Engineer: The target is the phosphocarrier protein HPr from Planctomycetota: MPQEEQPVATRRVVVREPNGLHMRPAETVARTAMRFDATITLMQGDHRVDAKSIFDLITLAAEEGSELDLRAEGPDAEAAAETLATLFKNKFETPPSPGGEPPAK

The starting binder is a nanobody, numbered sequentially along its chain: EVQLVESGGGVVQPGGSLRLSCAASGFTFSDYSMYWYRQAAGIERELIAAISTSGSADYVDSVKGRFTISRDNSENTMYLQMNSLRAEDTGLYYCATELRIRPFKYEQYWGQGTLVTVSS

Structure prediction before any mutation:
Amino acid sequence: MPQEEQPVATRRVVVREPNGLHMRPAETVARTAMRFDATITLMQGDHRVDAKSIFDLITLAAEEGSELDLRAEGPDAEAAAETLATLFKNKFETPPSPGGEPPAK
Amino acid sequence: EVQLVESGGGVVQPGGSLRLSCAASGFTFSDYSMYWYRQAAGIERELIAAISTSGSADYVDSVKGRFTISRDNSENTMYLQMNSLRAEDTGLYYCATELRIRPFKYEQYWGQGTLVTVSS
Repeated sequence: MPQEEQPVATRRVVVREPNGLHMRPAETVARTAMRFDATITLMQGDHRVDAKSIFDLITLAAEEGSELDLRAEGPDAEAAAETLATLFKNKFETPPSPGGEPPAK
Repeated sequence: EVQLVESGGGVVQPGGSLRLSCAASGFTFSDYSMYWYRQAAGIERELIAAISTSGSADYVDSVKGRFTISRDNSENTMYLQMNSLRAEDTGLYYCATELRIRPFKYEQYWGQGTLVTVSS
């Protein structure tokens, strides 16, 4: 019998920020990821983190030039993966979503 | 009911110090990372400090070396020690957390904020 599966989307992303995936880029990733229902994981080798947790993202300690694997699984996986991959391409300075919005209450 | 209540804000001269507290209730405090944000007039809230469940801390460059985040899990309280305060530090200071309310679903929770005014 076929198993019920959620959509899965994957992307390879590169940290382009000169100071790496530090506090501000990590917050931008987490805040963006929280907009989606999908489970979103960033991986550097064997190190996996939840992209919706600011502190988890900080623990990657990913430097400029680091390649990370992004995996989204859930009903909006493709939209999530595309949105987050675009953040990495734009170096987190001009988010493709309505950035500049305060964190949700 | 989840509650985060900040206190300790006030008026202080440049170079002065303040210690902020965030009392948490309605969730298992020790299971969650905690954050301090600040909001100056006319700009967006910004993350300034973060602390893990085990007490590991990180800061944005503008406060590193001047601010210290800490937590006391037995008192369900997080702190921000602010030293060498500058006029640019004036603003509302909020504590925040990200709670997992369901598998794969997080929500941010915020306090009401405590006002810090740095002026001569």

Analyst: Every structure and binding effect here is a computational prediction, not a measurement.

Engineer: Does the S52F/F104G trial make the nanobody a weaker binder?

Analyst: Yes, it is predicted to be weaker, so the starting design remains the template, the best so far. In CDR2, S52 rests against target F55. In CDR3, F104 touches target T39 and hydrogen-bonds through its backbone to target K52. The variant has no reliable pose, and this trial cannot separate the two swaps.

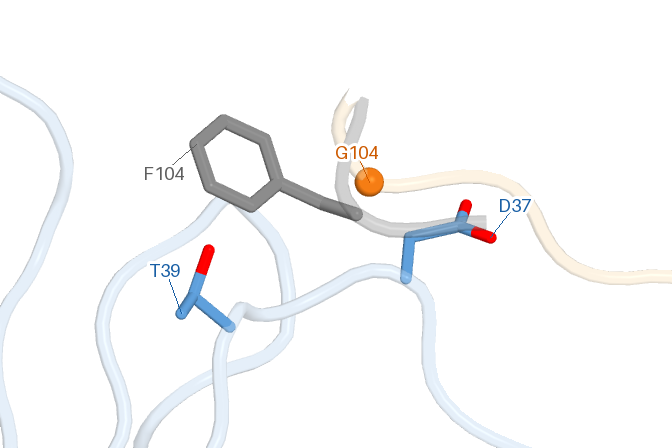
F104G laid onto the earlier pose, with the old side chain gray, the new residue orange, and target D37 and T39 blue. Throughout, dashed lines are the polar contacts of just the one model drawn; the text goes by what most predictions agree on, which may be fewer bonds.

Engineer: What's the binding outcome of Y106R, in CDR3?

Analyst: A predicted improvement, and it joins the template. Tyrosine hydrogen-bonds to target D50 and lies against D50 and K52. Arginine keeps the K52 contact, reaches target M34 and forms a salt bridge with D50. A positive charge probably suits that carboxylate better than a neutral hydroxyl does.

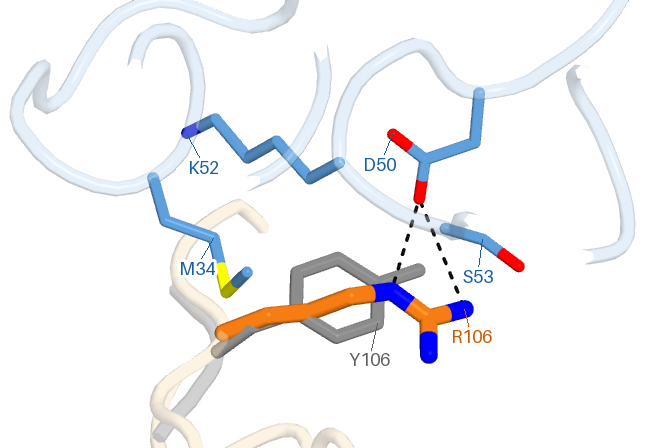
Y106R beside target M34, D50, K52 and S53.

Engineer: Does Y35W, in CDR1, strengthen or weaken the complex?

Analyst: It weakens the modelled complex greatly. Y35 packs against target I54 and hydrogen-bonds to the backbone of target F55. Tryptophan is bulkier and lacks the hydroxyl, so it may fail to reproduce that fit, though there is no dependable pose to show it.

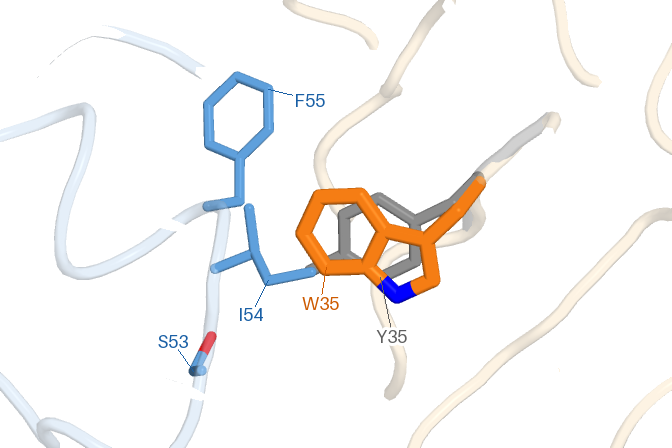
Y35W laid onto the earlier pose, near target S53, I54 and F55.

Engineer: Is A50V, in CDR2, predicted to improve on the template?

Analyst: No, it is a step backward. Alanine and valine both contact target M23 and F55, so the contacts alone don't explain it. There may be too little room for valine's branch.

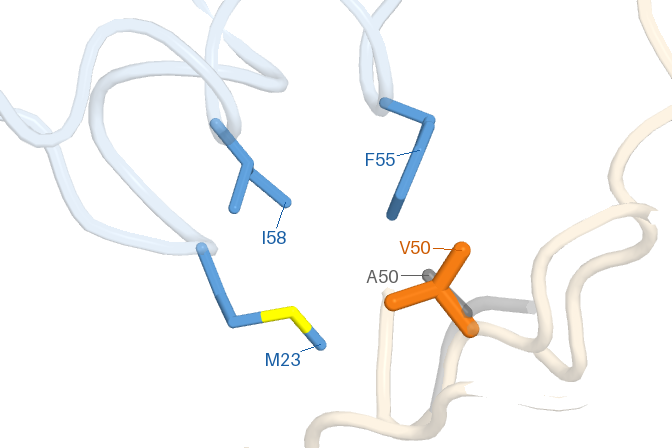
A50V with target M23, F55 and I58.

Engineer: Does Y35A make it a weaker binder?

Analyst: Yes, far weaker in the prediction. Alanine has neither the ring that meets target I54 nor the hydroxyl that reaches the target's F55 backbone, and no trustworthy pose emerges. With both a larger and a smaller residue faring badly, the site seems to need tyrosine's particular shape and chemistry.

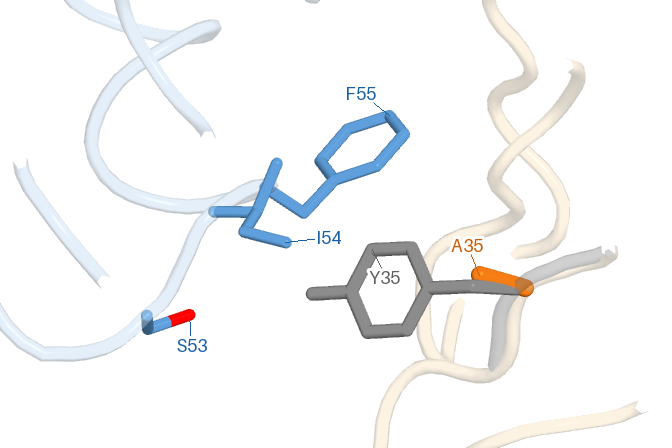
Y35A placed on the earlier pose, beside target S53, I54 and F55.

Engineer: What does S56G, in CDR2, do to binding?

Analyst: No meaningful shift is predicted, and the template keeps serine. S56 lies against target F55, whereas glycine only grazes it, which suggests this contact contributes little.

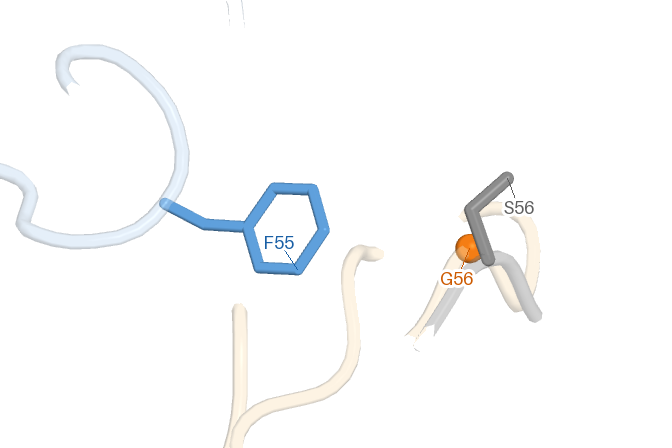
S56G next to target F55.

Engineer: Does S52V strengthen or weaken the complex?

Analyst: It is predicted to weaken it sharply. Valine still meets target F55, as serine does, but binder A50 loses its contact with F55 and binder R106 loses target M34. The branched side chain may disturb how its neighbours sit. Being next to an aromatic ring does not guarantee that a more hydrophobic residue helps.

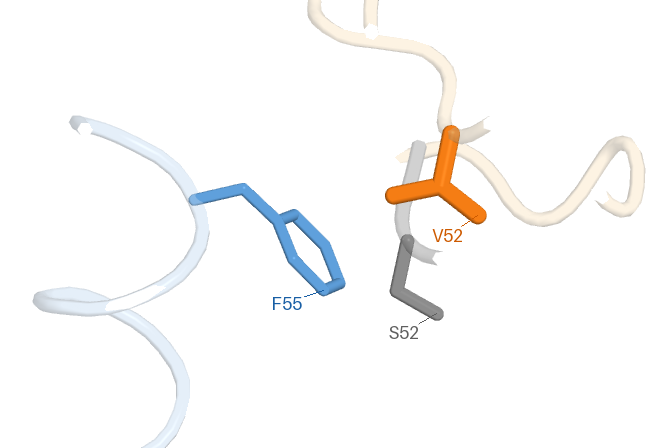
S52V beside target F55.

Engineer: Is Y35I/I51Y expected to be an improvement on the template?

Analyst: No, it is a predicted setback. Isoleucine at 35 touches target I54, F55 and I58 but gives up the hydrogen bond to the F55 backbone. In CDR2, I51 only brushes F55, and Y51 has no lasting contact. The pose also moves: binder S33 picks up a bond to that backbone and contacts with F55 and I58, while framework Y37 loses its hydrogen bond and packing with target E27, and binder A50 leaves F55. The gains apparently don't cover the losses.

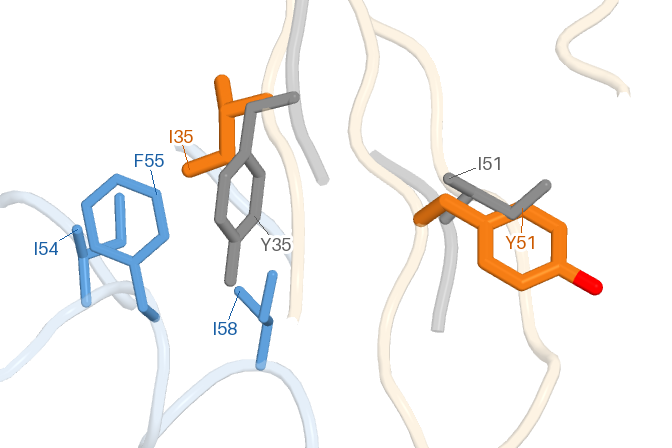
Y35I/I51Y with target I54, F55 and I58, the old binder laid onto the new pose.

Engineer: Does I51Y/F104S make the binder weaker?

Analyst: Not weaker, just equivalent in the prediction, so neither swap is kept. Position 51 skims target F55 either way. In this template, F104 offers only its backbone hydrogen bond to target K52. Serine retains that, touches target T39 and bonds to the backbone of target D37. Binder E98 gains a hydrogen bond to target S53 but loses contact with target M34. Since I51Y is tolerated here, Y35I is the likelier cause of the previous setback.

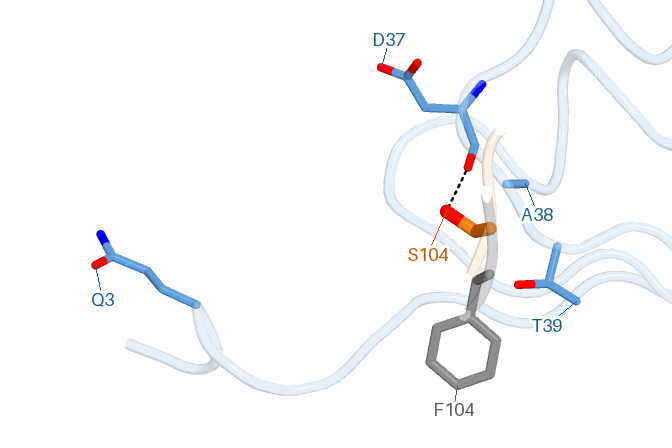
F104S with target Q3, D37, A38 and T39.

Engineer: What's the binding outcome of A50Y?

Analyst: A large predicted reduction. Alanine fits against target M23 and F55, and the tyrosine variant cannot be placed with confidence. Valine hurts and tyrosine hurts more, which points to a tight space.

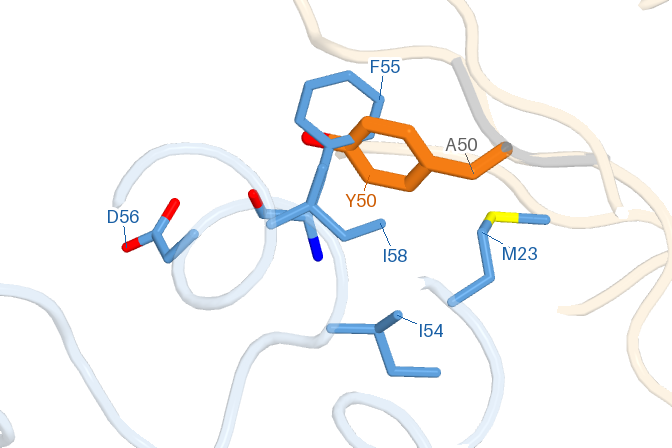
A50Y laid onto the earlier pose, with target M23, I54, F55, D56 and I58.

Engineer: Is the complex stronger or weaker with S52Y?

Analyst: Much weaker, as modelled. A large ring replaces the small serine beside target F55, and the resulting pose is uncertain. Taken with S52V and the pair containing S52F, this suggests that position 52 also has little room to spare.

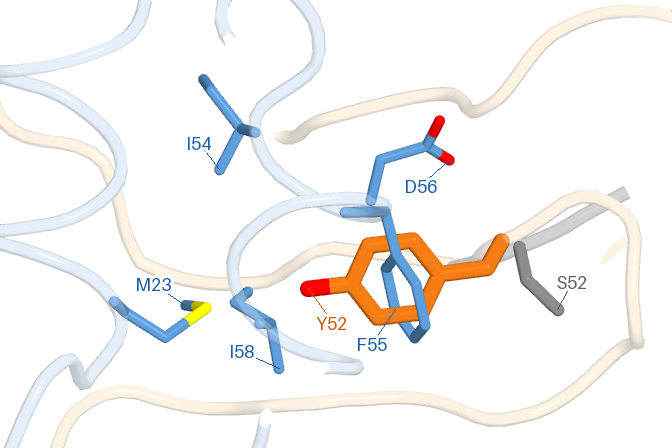
S52Y placed on the earlier pose, near target M23, I54, F55, D56 and I58.

Engineer: Is S56T predicted to improve on the template?

Analyst: No, it is roughly equal, and serine stays. Threonine keeps the contact with target F55. Position 56 faces the same target residue as 50 and 52, yet it tolerates both losing its side chain and gaining a methyl group, so it is probably less confined.

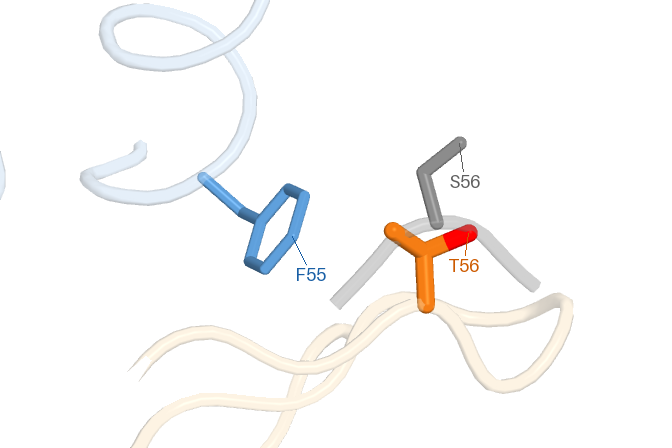
S56T alongside target F55.

Engineer: Does S33G, in CDR1, make it a weaker binder?

Analyst: Yes, it is computed to be far weaker. Serine only brushes target F55, glycine makes no persistent contact, and binder E98 gains a hydrogen bond to target S53. Those changes don't explain so large a loss. One possibility is that glycine loosens the loop near binder Y35.

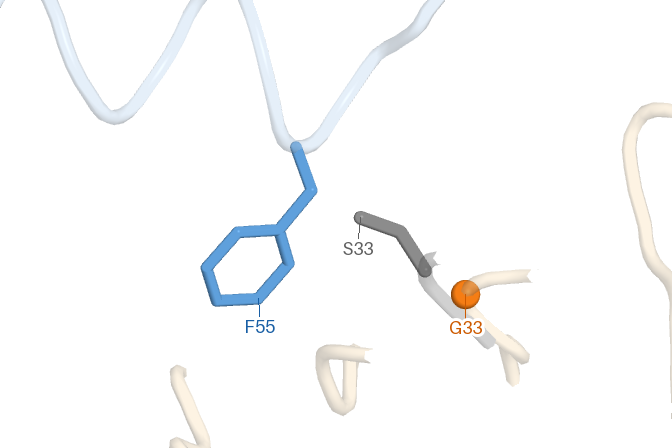
S33G near target F55.

Engineer: How does binding respond to Y59M, in CDR2?

Analyst: There is no meaningful predicted shift, so the template is unchanged. Both side chains make only glancing contact with target M23, and this position appears to be peripheral.

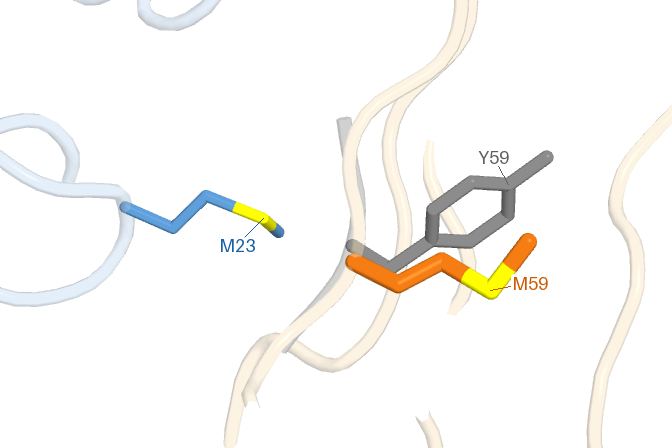
Y59M with target M23.

Engineer: Does Q108L, in CDR3, strengthen or weaken the complex?

Analyst: It strengthens the predicted complex and joins Y106R in the template. Glutamine hydrogen-bonds to target R31 and touches target M34. Leucine gives up the bond and packs against both helix residues, while binder A50 loses contact with target M23. Methionine and the carbon stretch of arginine's side chain likely form a surface that suits a nonpolar partner.

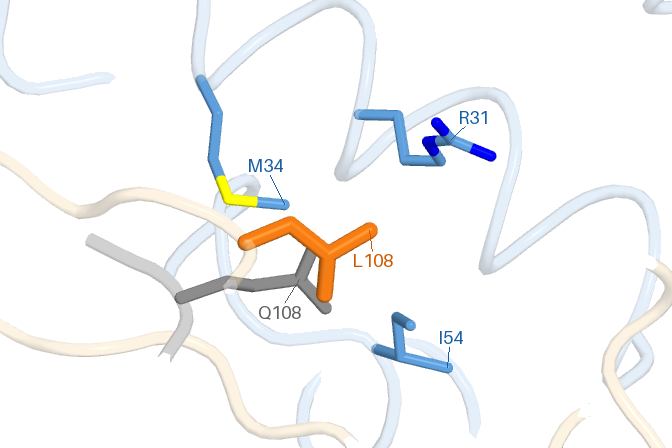
Q108L with target R31, M34 and I54.

Engineer: Is S33N/F104G predicted to be an improvement on that template?

Analyst: Yes, an improvement, and both swaps are carried forward. Where serine hardly reaches target F55, asparagine packs against it and hydrogen-bonds to target S53. Glycine at 104 loses the contact with target T39 but keeps the backbone bond to target K52, which needs no side chain. Binder R106 also loses contact with target M34. The new N33 contacts are a plausible source of the gain, but neither swap appears alone, so the credit stays with the pair.

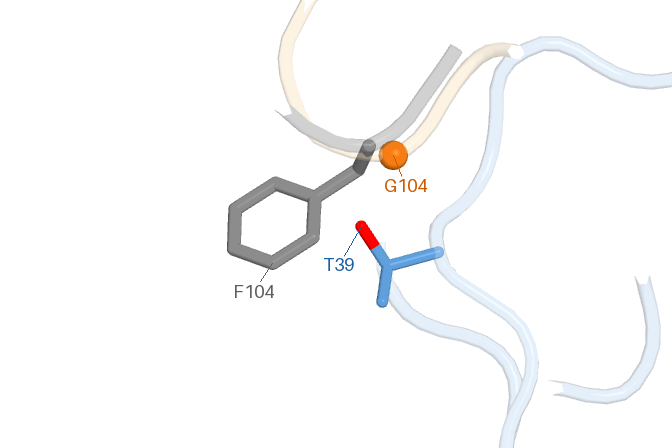
F104G beside target T39.

Engineer: Does Y35P make the binder weaker?

Analyst: Yes, by a wide predicted margin. Proline keeps neither the packing with target I54 nor the bond to the target's F55 backbone. Binder L47 also loses I54, and binder E98 loses target M34. Besides removing tyrosine's contacts, proline may distort the local backbone.

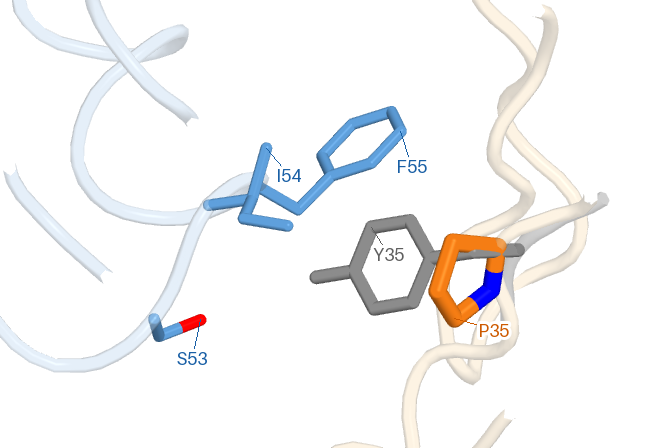
Y35P with target S53, I54 and F55.

Engineer: What's the binding outcome of Y35G/L108K?

Analyst: A large predicted reduction, with no reliable pose. Glycine removes the side chain that engages target I54 and F55, and lysine puts a positive charge where leucine meets target M34 and the positive R31. The other swaps at 35 suggest Y35G could be enough to cause the loss, so the effect of L108K remains unknown.

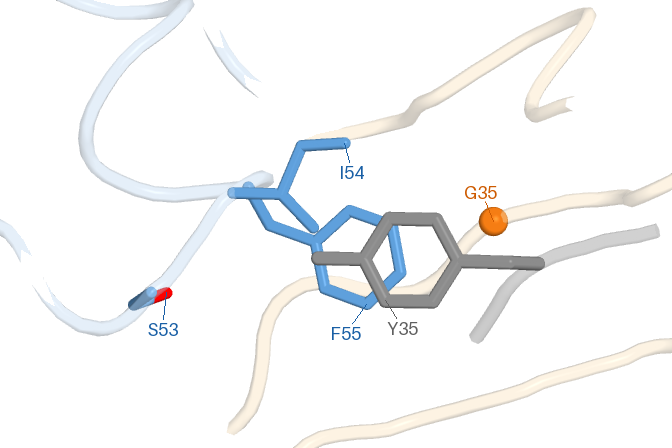
Y35G laid onto the earlier pose, near target S53, I54 and F55.

Engineer: Which design is best overall?

Analyst: The one carrying S33N/F104G/Y106R/Q108L. It is predicted to bind far better than the start, with a confidently modelled interface: EVQLVESGGGVVQPGGSLRLSCAASGFTFSDYNMYWYRQAAGIERELIAAISTSGSADYVDSVKGRFTISRDNSENTMYLQMNSLRAEDTGLYYCATELRIRPGKRELYWGQGTLVTVSS

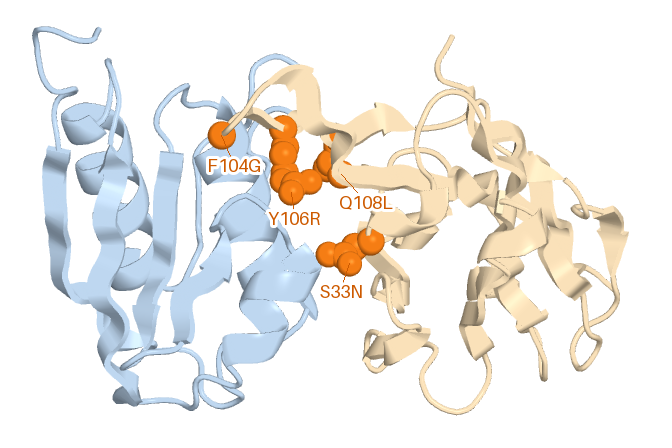
The whole final complex, with the target pale blue, the binder pale orange and the side chains that differ from the start as orange spheres.

Engineer: What does this target want from a binder?

Analyst: The predictions favor a close fit around target S53, I54 and F55. On the binder, that means tyrosine at 35 for both packing and a hydrogen bond, with small residues at 50 and 52. Asparagine at 33, favored together with glycine at 104, adds contacts there, and E98 hydrogen-bonds to target S53 and the I54 backbone.

In CDR3, they favor arginine at 106 opposite target D50 and nonpolar leucine at 108 against target R31 and M34. Position 104 holds target K52 through its backbone and seems not to need a ring. Binder R102 and K105 form salt bridges with target D37, while binder Y37, L47, D58 and V60 together cover target M23 and E27, though no swap probes those positions or E98.

Binder positions 51, 56 and 59 appear tolerant, with no gain seen. The predictions argue against replacing Y35, enlarging A50 or S52, or putting glycine at 33.